# Side-chain swaps in a minibinder for an ASCH domain-containing protein

The target is an ASCH domain-containing protein from Negativicutes.

Target sequence: MKAITILEPWASLIACGAKQIETRNWSTKYRGRIAIHAGKETKRAFYSLPIITALGVSCVSEHWLNIRLGSVIAITNLVDCLQVRGTSSLKICNEQRVAAILENNMRVMGNELEFGDYTHGRYAWILANVRRIEPVPAKGRQRLWEWEAPSGDHC

Starting minibinder: MKKEIKREGDVVKVKITVPTLKDAFELAKRLLAKYGKAKNPMIIVEKGTPYLTFEDNEEILKEFE

Folding the sequences together gives this model.
Amino acid sequence: MKAITILEPWASLIACGAKQIETRNWSTKYRGRIAIHAGKETKRAFYSLPIITALGVSCVSEHWLNIRLGSVIAITNLVDCLQVRGTSSLKICNEQRVAAILENNMRVMGNELEFGDYTHGRYAWILANVRRIEPVPAKGRQRLWEWEAPSGDHC
Amino acid sequence: MKKEIKREGDVVKVKITVPTLKDAFELAKRLLAKYGKAKNPMIIVEKGTPYLTFEDNEEILKEFE
Repeated sequence: MKAITILEPWASLIACGAKQIETRNWSTKYRGRIAIHAGKETKRAFYSLPIITALGVSCVSEHWLNIRLGSVIAITNLVDCLQVRGTSSLKICNEQRVAAILENNMRVMGNELEFGDYTHGRYAWILANVRRIEPVPAKGRQRLWEWEAPSGDHC
Repeated sequence: MKKEIKREGDVVKVKITVPTLKDAFELAKRLLAKYGKAKNPMIIVEKGTPYLTFEDNEEILKEFE
């Protein structure tokens, strides 16, 4: 199964369903099942109110109880990979809001926009059908890498 | 638990250092559930040490004693 290493808190946000788009400076033609491998932030991490709320409601106890950093924590489907065209201000209900615009004219706003880097020319990886799993220790690698579940282990 | 308080005009800036990130999230949940209006709550982890920051009036500090 393909896997991607994502730093905390972003990996946990995907696992709990609060984040459905991963942003990268590289693209892939791969589509299908993808494992979310949680990397460790080693210097400094920030958990703003949207992050506290999302993790505190759905995912925090699994995150802390499974302190094995460097683990696969979720399985999801990579359904699309779209180039970010840029950001713009939009008027919605007489309010100005910032949105990122993807190459298919999809708009990214609100918390999702805060959970990624939508700089022009980067890529939005669209994820669907996330399923949390009991964390499986694995050594993370760069980009897409091959992850194999332990065989003969009844995890 | 270590509390640091800094007063800036009408606003009190609070920093609460806790032993674990789990403790920081539990503290933040109680803060938000009880008061609902704590300004700019944030959890920060520096060199493995977590802390919760927020802004409000001094009365909220009684909940962390």

All structures and binding effects described here are model predictions, and experiments might show otherwise.

## Helix 1 and strand 3

The first design combines F25Y and A28L in the binder's first helix with I43M in its third strand. Phe25 rests against the target's Tyr47, Ile52 and Leu55, while Ala28 grazes Ile52. Ile43 forms a backbone hydrogen bond with Tyr47 and lies against that residue and Ile52. The swaps are predicted to destabilize the complex greatly, so the starting design remains the reference. The variant has no dependable placement; crowding near Ile52 is possible, but no single swap can be blamed.

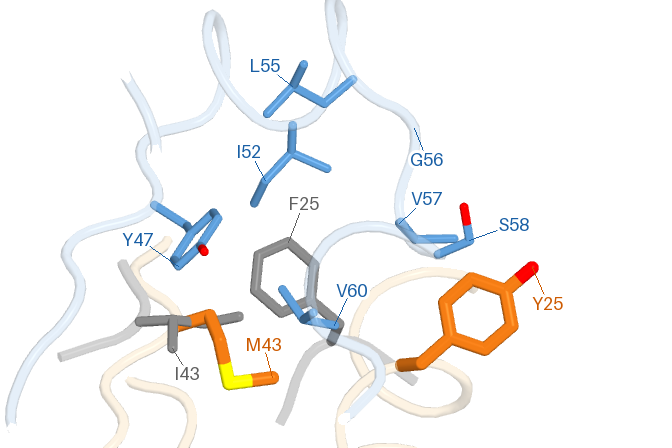
F25Y and I43M near target Tyr47, Ile52 and Leu55, with old side chains gray, new ones orange and target residues blue. Each close-up shows one of several predicted models, with close polar atoms joined by dashes; the text counts only contacts that most of the models share.

Next come M42I, E46Q and K47W. Binder Met42 touches target Phe46, Glu46 forms a salt bridge with target Arg44, and Lys47 bonds backbone to backbone with target Lys43. This is a much poorer predicted binder, and its position is uncertain. Glutamine cannot form the salt bridge, though the other swaps may matter as much.

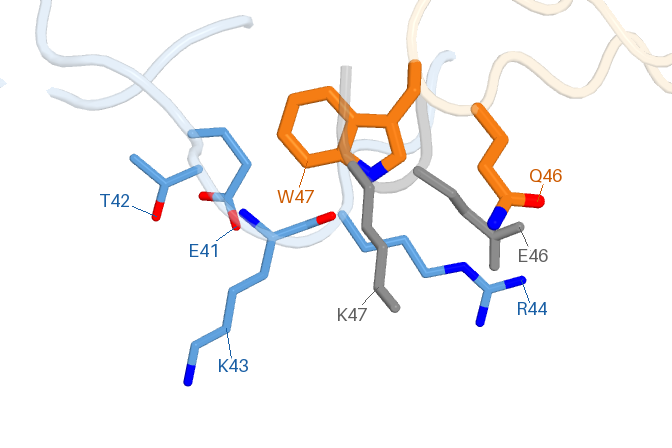
E46Q and K47W, overlaid on the reference pose, near target Lys43 and Arg44.

## The hydrophobic face of helix 1

L32A shortens a binder leucine that leans on target Leu49. Predicted binding is essentially unchanged, and the reference stays. Alanine only brushes Leu49, suggesting that this contact contributes little.

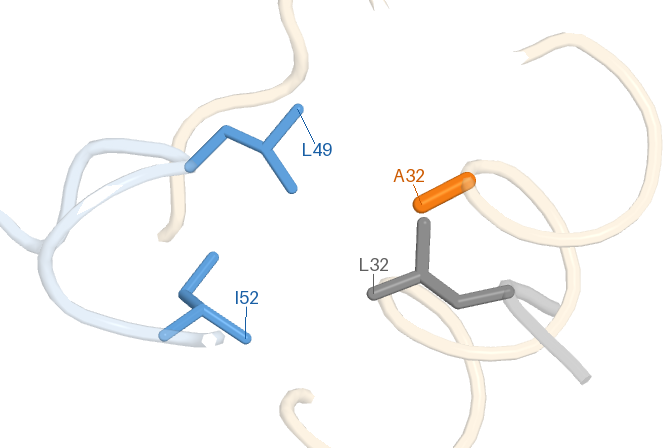
L32A beside target Leu49 and Ile52.

F25L replaces the binder ring that sits among target Tyr47, Ile52 and Leu55. The complex is predicted to be strongly destabilized, and no clear binding arrangement emerges. Leucine is still hydrophobic, but is probably too small to cover the patch as phenylalanine does.

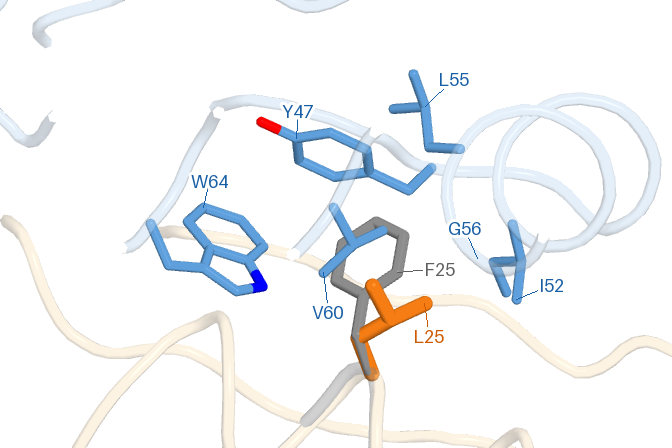
F25L, overlaid on the reference pose, near target Tyr47, Ile52 and Leu55.

L32R puts arginine in place of the binder leucine next to target Leu49. The result is a far poorer predicted binder with no reliable pose. Since alanine is tolerated here, the likely problem is a long, charged side chain pressed against a nonpolar surface.

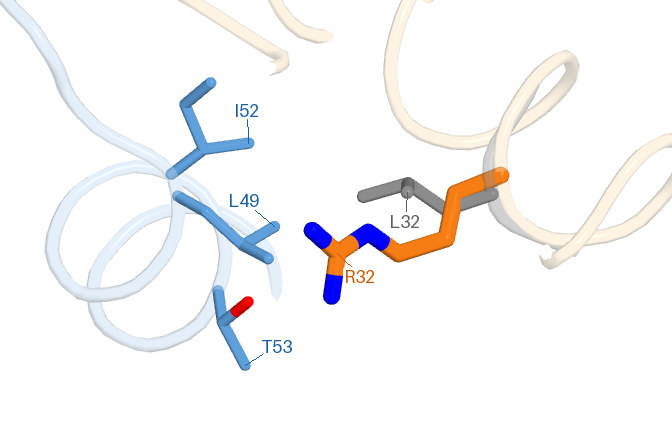
L32R, overlaid on the reference pose, near target Leu49, Ile52 and Thr53.

## Strand pairing and the adjoining patch

P41W, M42V and I43Y alter consecutive binder residues, which contact the target's Leu49, its Phe46, and its Tyr47 and Ile52, respectively. Together they are predicted to destabilize the complex severely, leaving the binder without a settled position. The added rings may be too bulky for the strands to pair, although their effects are not separated.

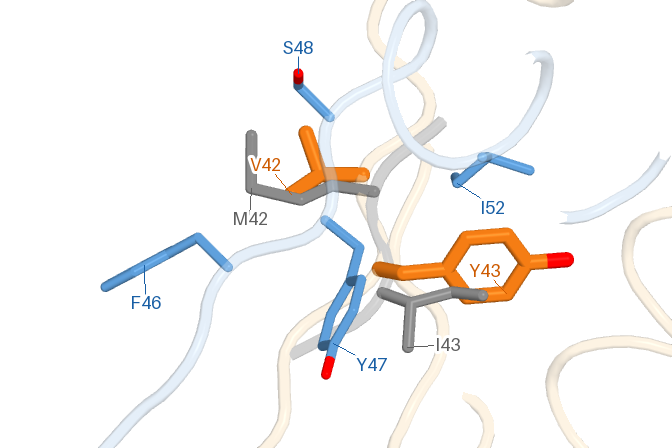
I43Y and M42V, overlaid on the reference pose, near target Phe46, Tyr47 and Ile52.

F25I returns to the binder phenylalanine that meets target Tyr47, Ile52 and Leu55. This design is a much poorer predicted binder and cannot be placed with confidence. As with leucine, an aliphatic side chain seems unable to stand in for the broad, flat ring.

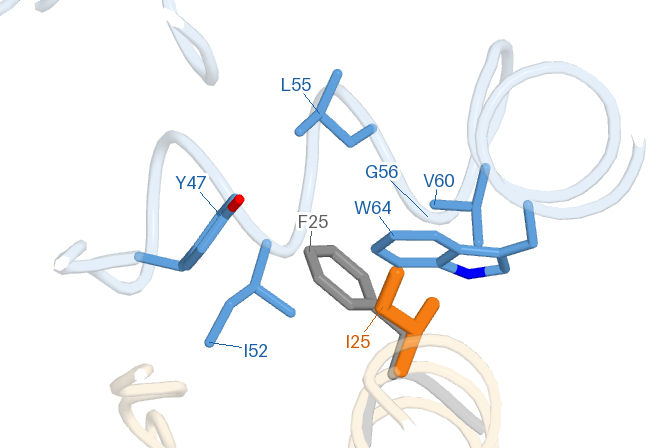
F25I, overlaid on the reference pose, near target Tyr47, Ile52 and Leu55.

V45F changes a binder valine whose backbone hydrogen-bonds to that of target Ala45. A large destabilization is predicted, and the new contacts are uncertain. Valine favors strand geometry and takes little room, whereas a ring may hold the backbones apart.

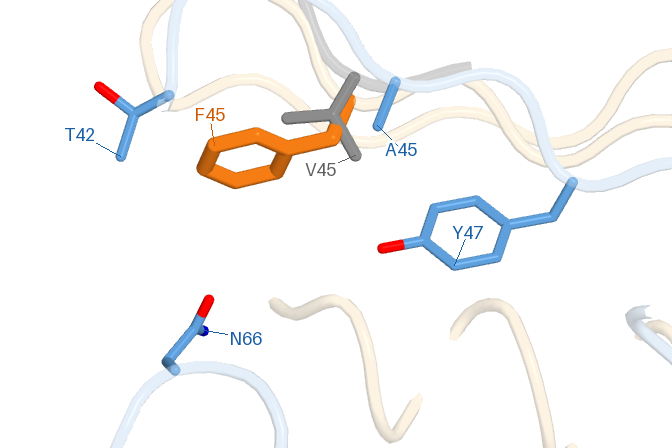
V45F near target Thr42, Ala45, Tyr47 and Asn66.

F25Y, A28F and L32Y line the binder helix with new aromatics, where the old residues touch the target's Tyr47, Ile52, Leu55 and Leu49. The combination is a far poorer predicted binder, with no trustworthy pose. The helix may be unable to approach closely with so much added bulk.

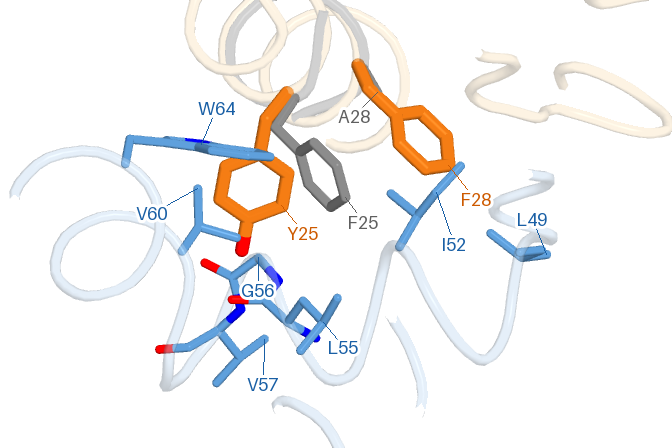
F25Y and A28F, overlaid on the reference pose, near target Leu49, Ile52 and Leu55.

V45K introduces a charge at the binder valine paired with target Ala45. It is predicted to destabilize the complex heavily, and the pose is again unresolved. Lysine and phenylalanine differ chemically but both outreach valine, which points to a need for a compact side chain.

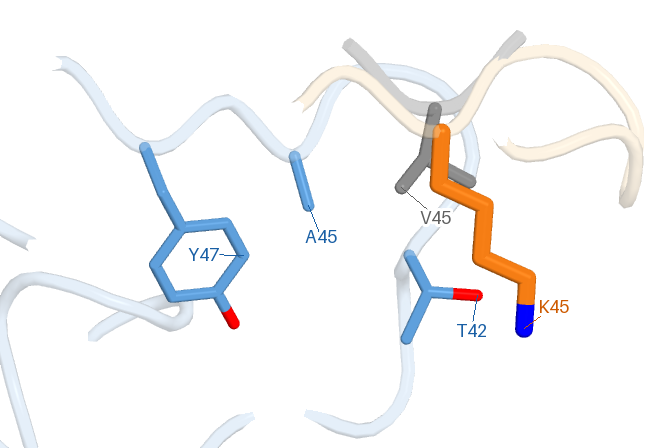
V45K near target Thr42, Ala45 and Tyr47.

L32V and P41L change binder residues that touch target Leu49, while I43D changes the isoleucine against target Tyr47 and Ile52. The design is a much poorer predicted binder and lacks a credible placement. Burying aspartate in a hydrophobic patch is a plausible cause, but that swap is not tested alone.

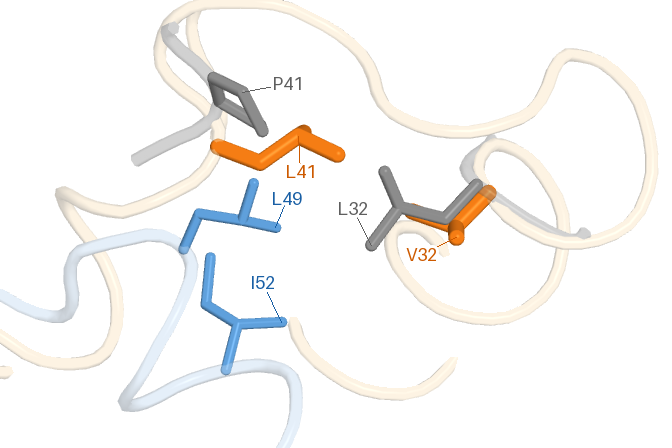
L32V and P41L, overlaid on the reference pose, near target Leu49 and Ile52.

L21M, L32Y and E46R affect the binder's contacts with target Tyr47, Leu49 and Arg44, in that order. Destabilization is predicted, though less than in the preceding design. The pose is unreliable, so repulsion between the new arginine and target Arg44 remains only one possible explanation.

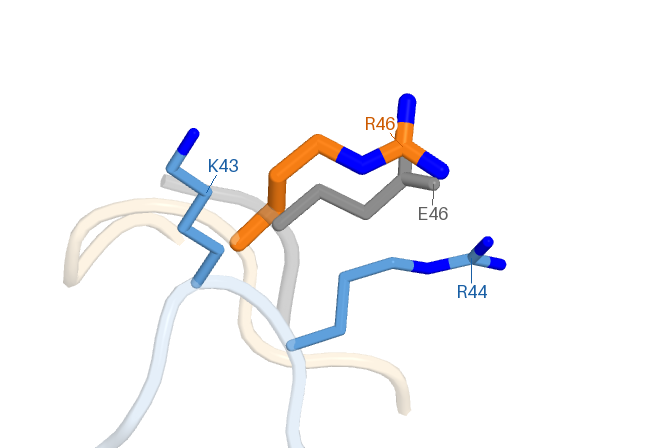
E46R near target Lys43 and Arg44.

I43M, now on its own, replaces the binder isoleucine that pairs with target Tyr47 and nestles against Ile52. It makes a far poorer predicted binder with no well-defined pose, so the starting design is still the reference. Flexible methionine probably lacks the branched shape that supports both strand and packing. This swap could by itself account for the first design's result.

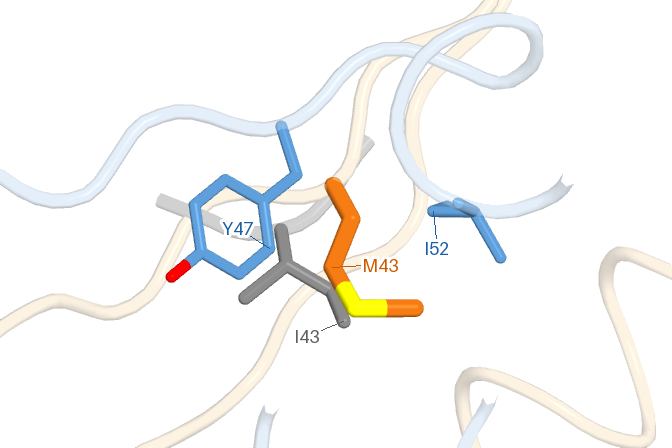
I43M beside target Tyr47 and Ile52.

## The polar end of strand 3

E46D shortens the binder glutamate that lies along target Arg44 and forms a salt bridge with it. The swap is predicted to stabilize the complex, and this design becomes the reference. Aspartate keeps the same interactions, so the contacts do not explain the gain; a shorter side chain may lose less freedom on binding.

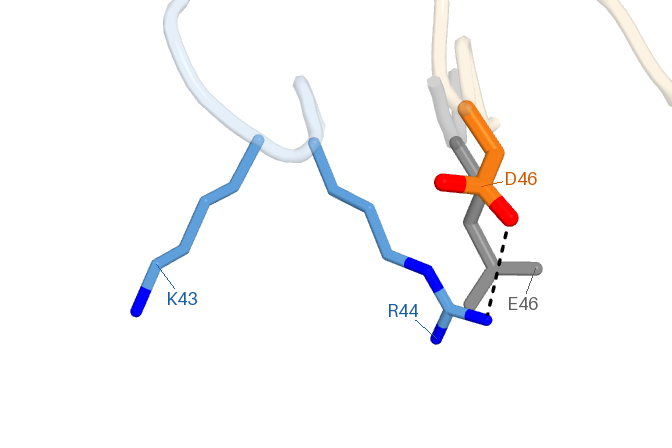
E46D beside target Lys43 and Arg44.

K47E reverses the charge of the binder residue whose backbone bonds to target Lys43. This is a better predicted binder and becomes the reference, carrying E46D with it. The backbone bond persists and binder Lys37 now reaches target Leu49, although the Asp46 salt bridge and the Met42 contact with target Phe46 drop out. An acid probably suits the positive surroundings of target Lys43 and Arg44 better than lysine does.

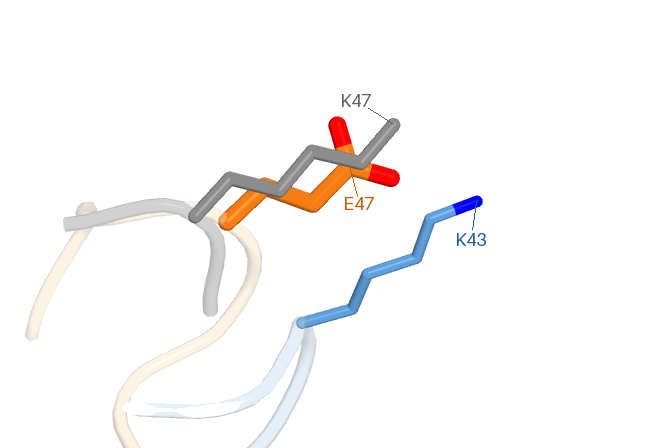
K47E beside target Lys43.

## Loops and the interface rim

N40D alters a binder loop residue with no lasting target contact. Predicted stability holds about level, and the swap is not kept. Aspartate also stays clear of the target, which fits the neutral result, even though binder Met42 regains its contact and Asp46 its salt bridge.

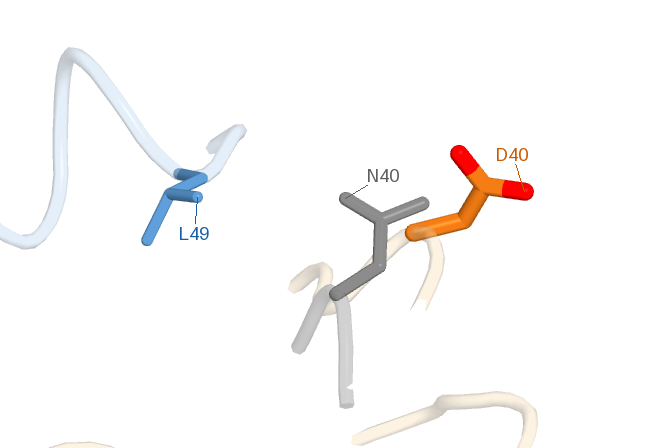
N40D with target Leu49.

K22L replaces a binder helix lysine lying against target Ser61, Glu62 and Leu65. The design is neither a better nor a poorer predicted binder, so the reference stands. Leucine retains Glu62 and Leu65 but loses Ser61. Elsewhere, binder Val45 settles against target Ala45, and Gly48 gains a backbone bond to target Lys43. The lysine's charge appears dispensable.

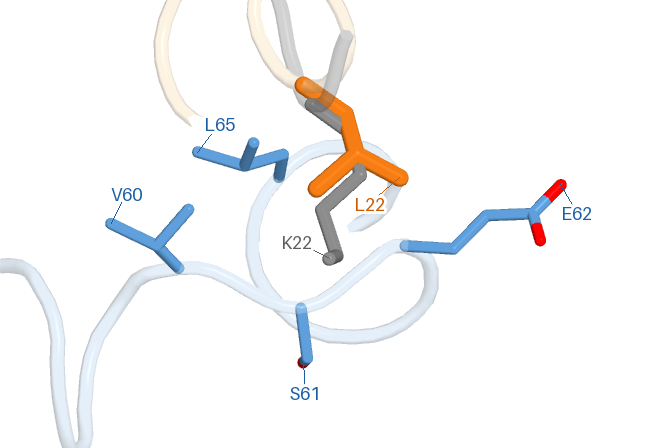
K22L near target Val60, Ser61, Glu62 and Leu65.

A38I, P41I and E65Q all fall in binder loops, and of the old residues only Pro41 steadily touches the target, at Leu49. The set is predicted to stabilize the complex and is kept. Ile41 still meets Leu49, while Ile38 and Gln65 make no sustained contact. Binder Met42 and Asp46 recover their interactions, and Lys37 leaves Leu49. Isoleucine may fit Leu49 better or steady the start of the strand, but credit cannot be given to any one swap.

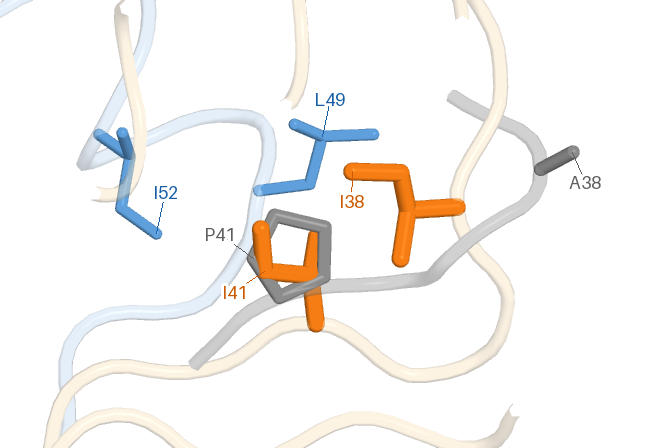
P41I and A38I near target Leu49 and Ile52.

## What the target asks of a binder

The best design carries A38I, P41I, E46D, K47E and E65Q. It is a far better predicted binder than the start, and its interface is modelled with confidence.

Final minibinder: MKKEIKREGDVVKVKITVPTLKDAFELAKRLLAKYGKIKNIMIIVDEGTPYLTFEDNEEILKEFQ

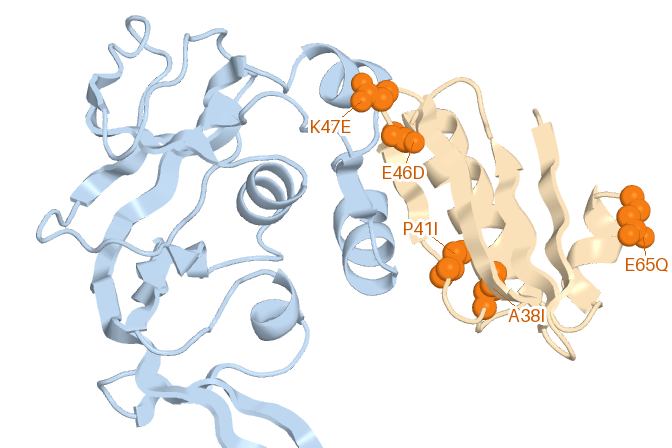
The final complex, with the target pale blue, the binder pale orange and side chains that differ from the start as orange spheres.

The predictions favor a binder that lays a strand along the target, with backbone bonds from binder positions 43, 45 and 47 to target Tyr47, Ala45 and Lys43. Branched, nonpolar Ile43 and compact Val45 suit this strand, and its Met42 and Ile44 cover target Phe46. From the helix, binder Phe25 spreads an aromatic ring over target Tyr47, Ile52, Leu55 and Val60, with Leu21 alongside on Tyr47 and Leu65.

Near the target's Lys43 and Arg44, the predictions favor acidic residues: aspartate at binder position 46 and glutamate at 47. Binder Tyr51 also hydrogen-bonds to Arg44 in the final model. The rim allows more freedom, accepting leucine or alanine at binder position 32, lysine or leucine at 22, and proline or isoleucine at 41.

The swaps to avoid, on these predictions, are leucine or isoleucine at binder position 25, methionine at 43, large side chains at 45 and arginine at 32. Adding bulk at several places on the hydrophobic face at once is also disfavored.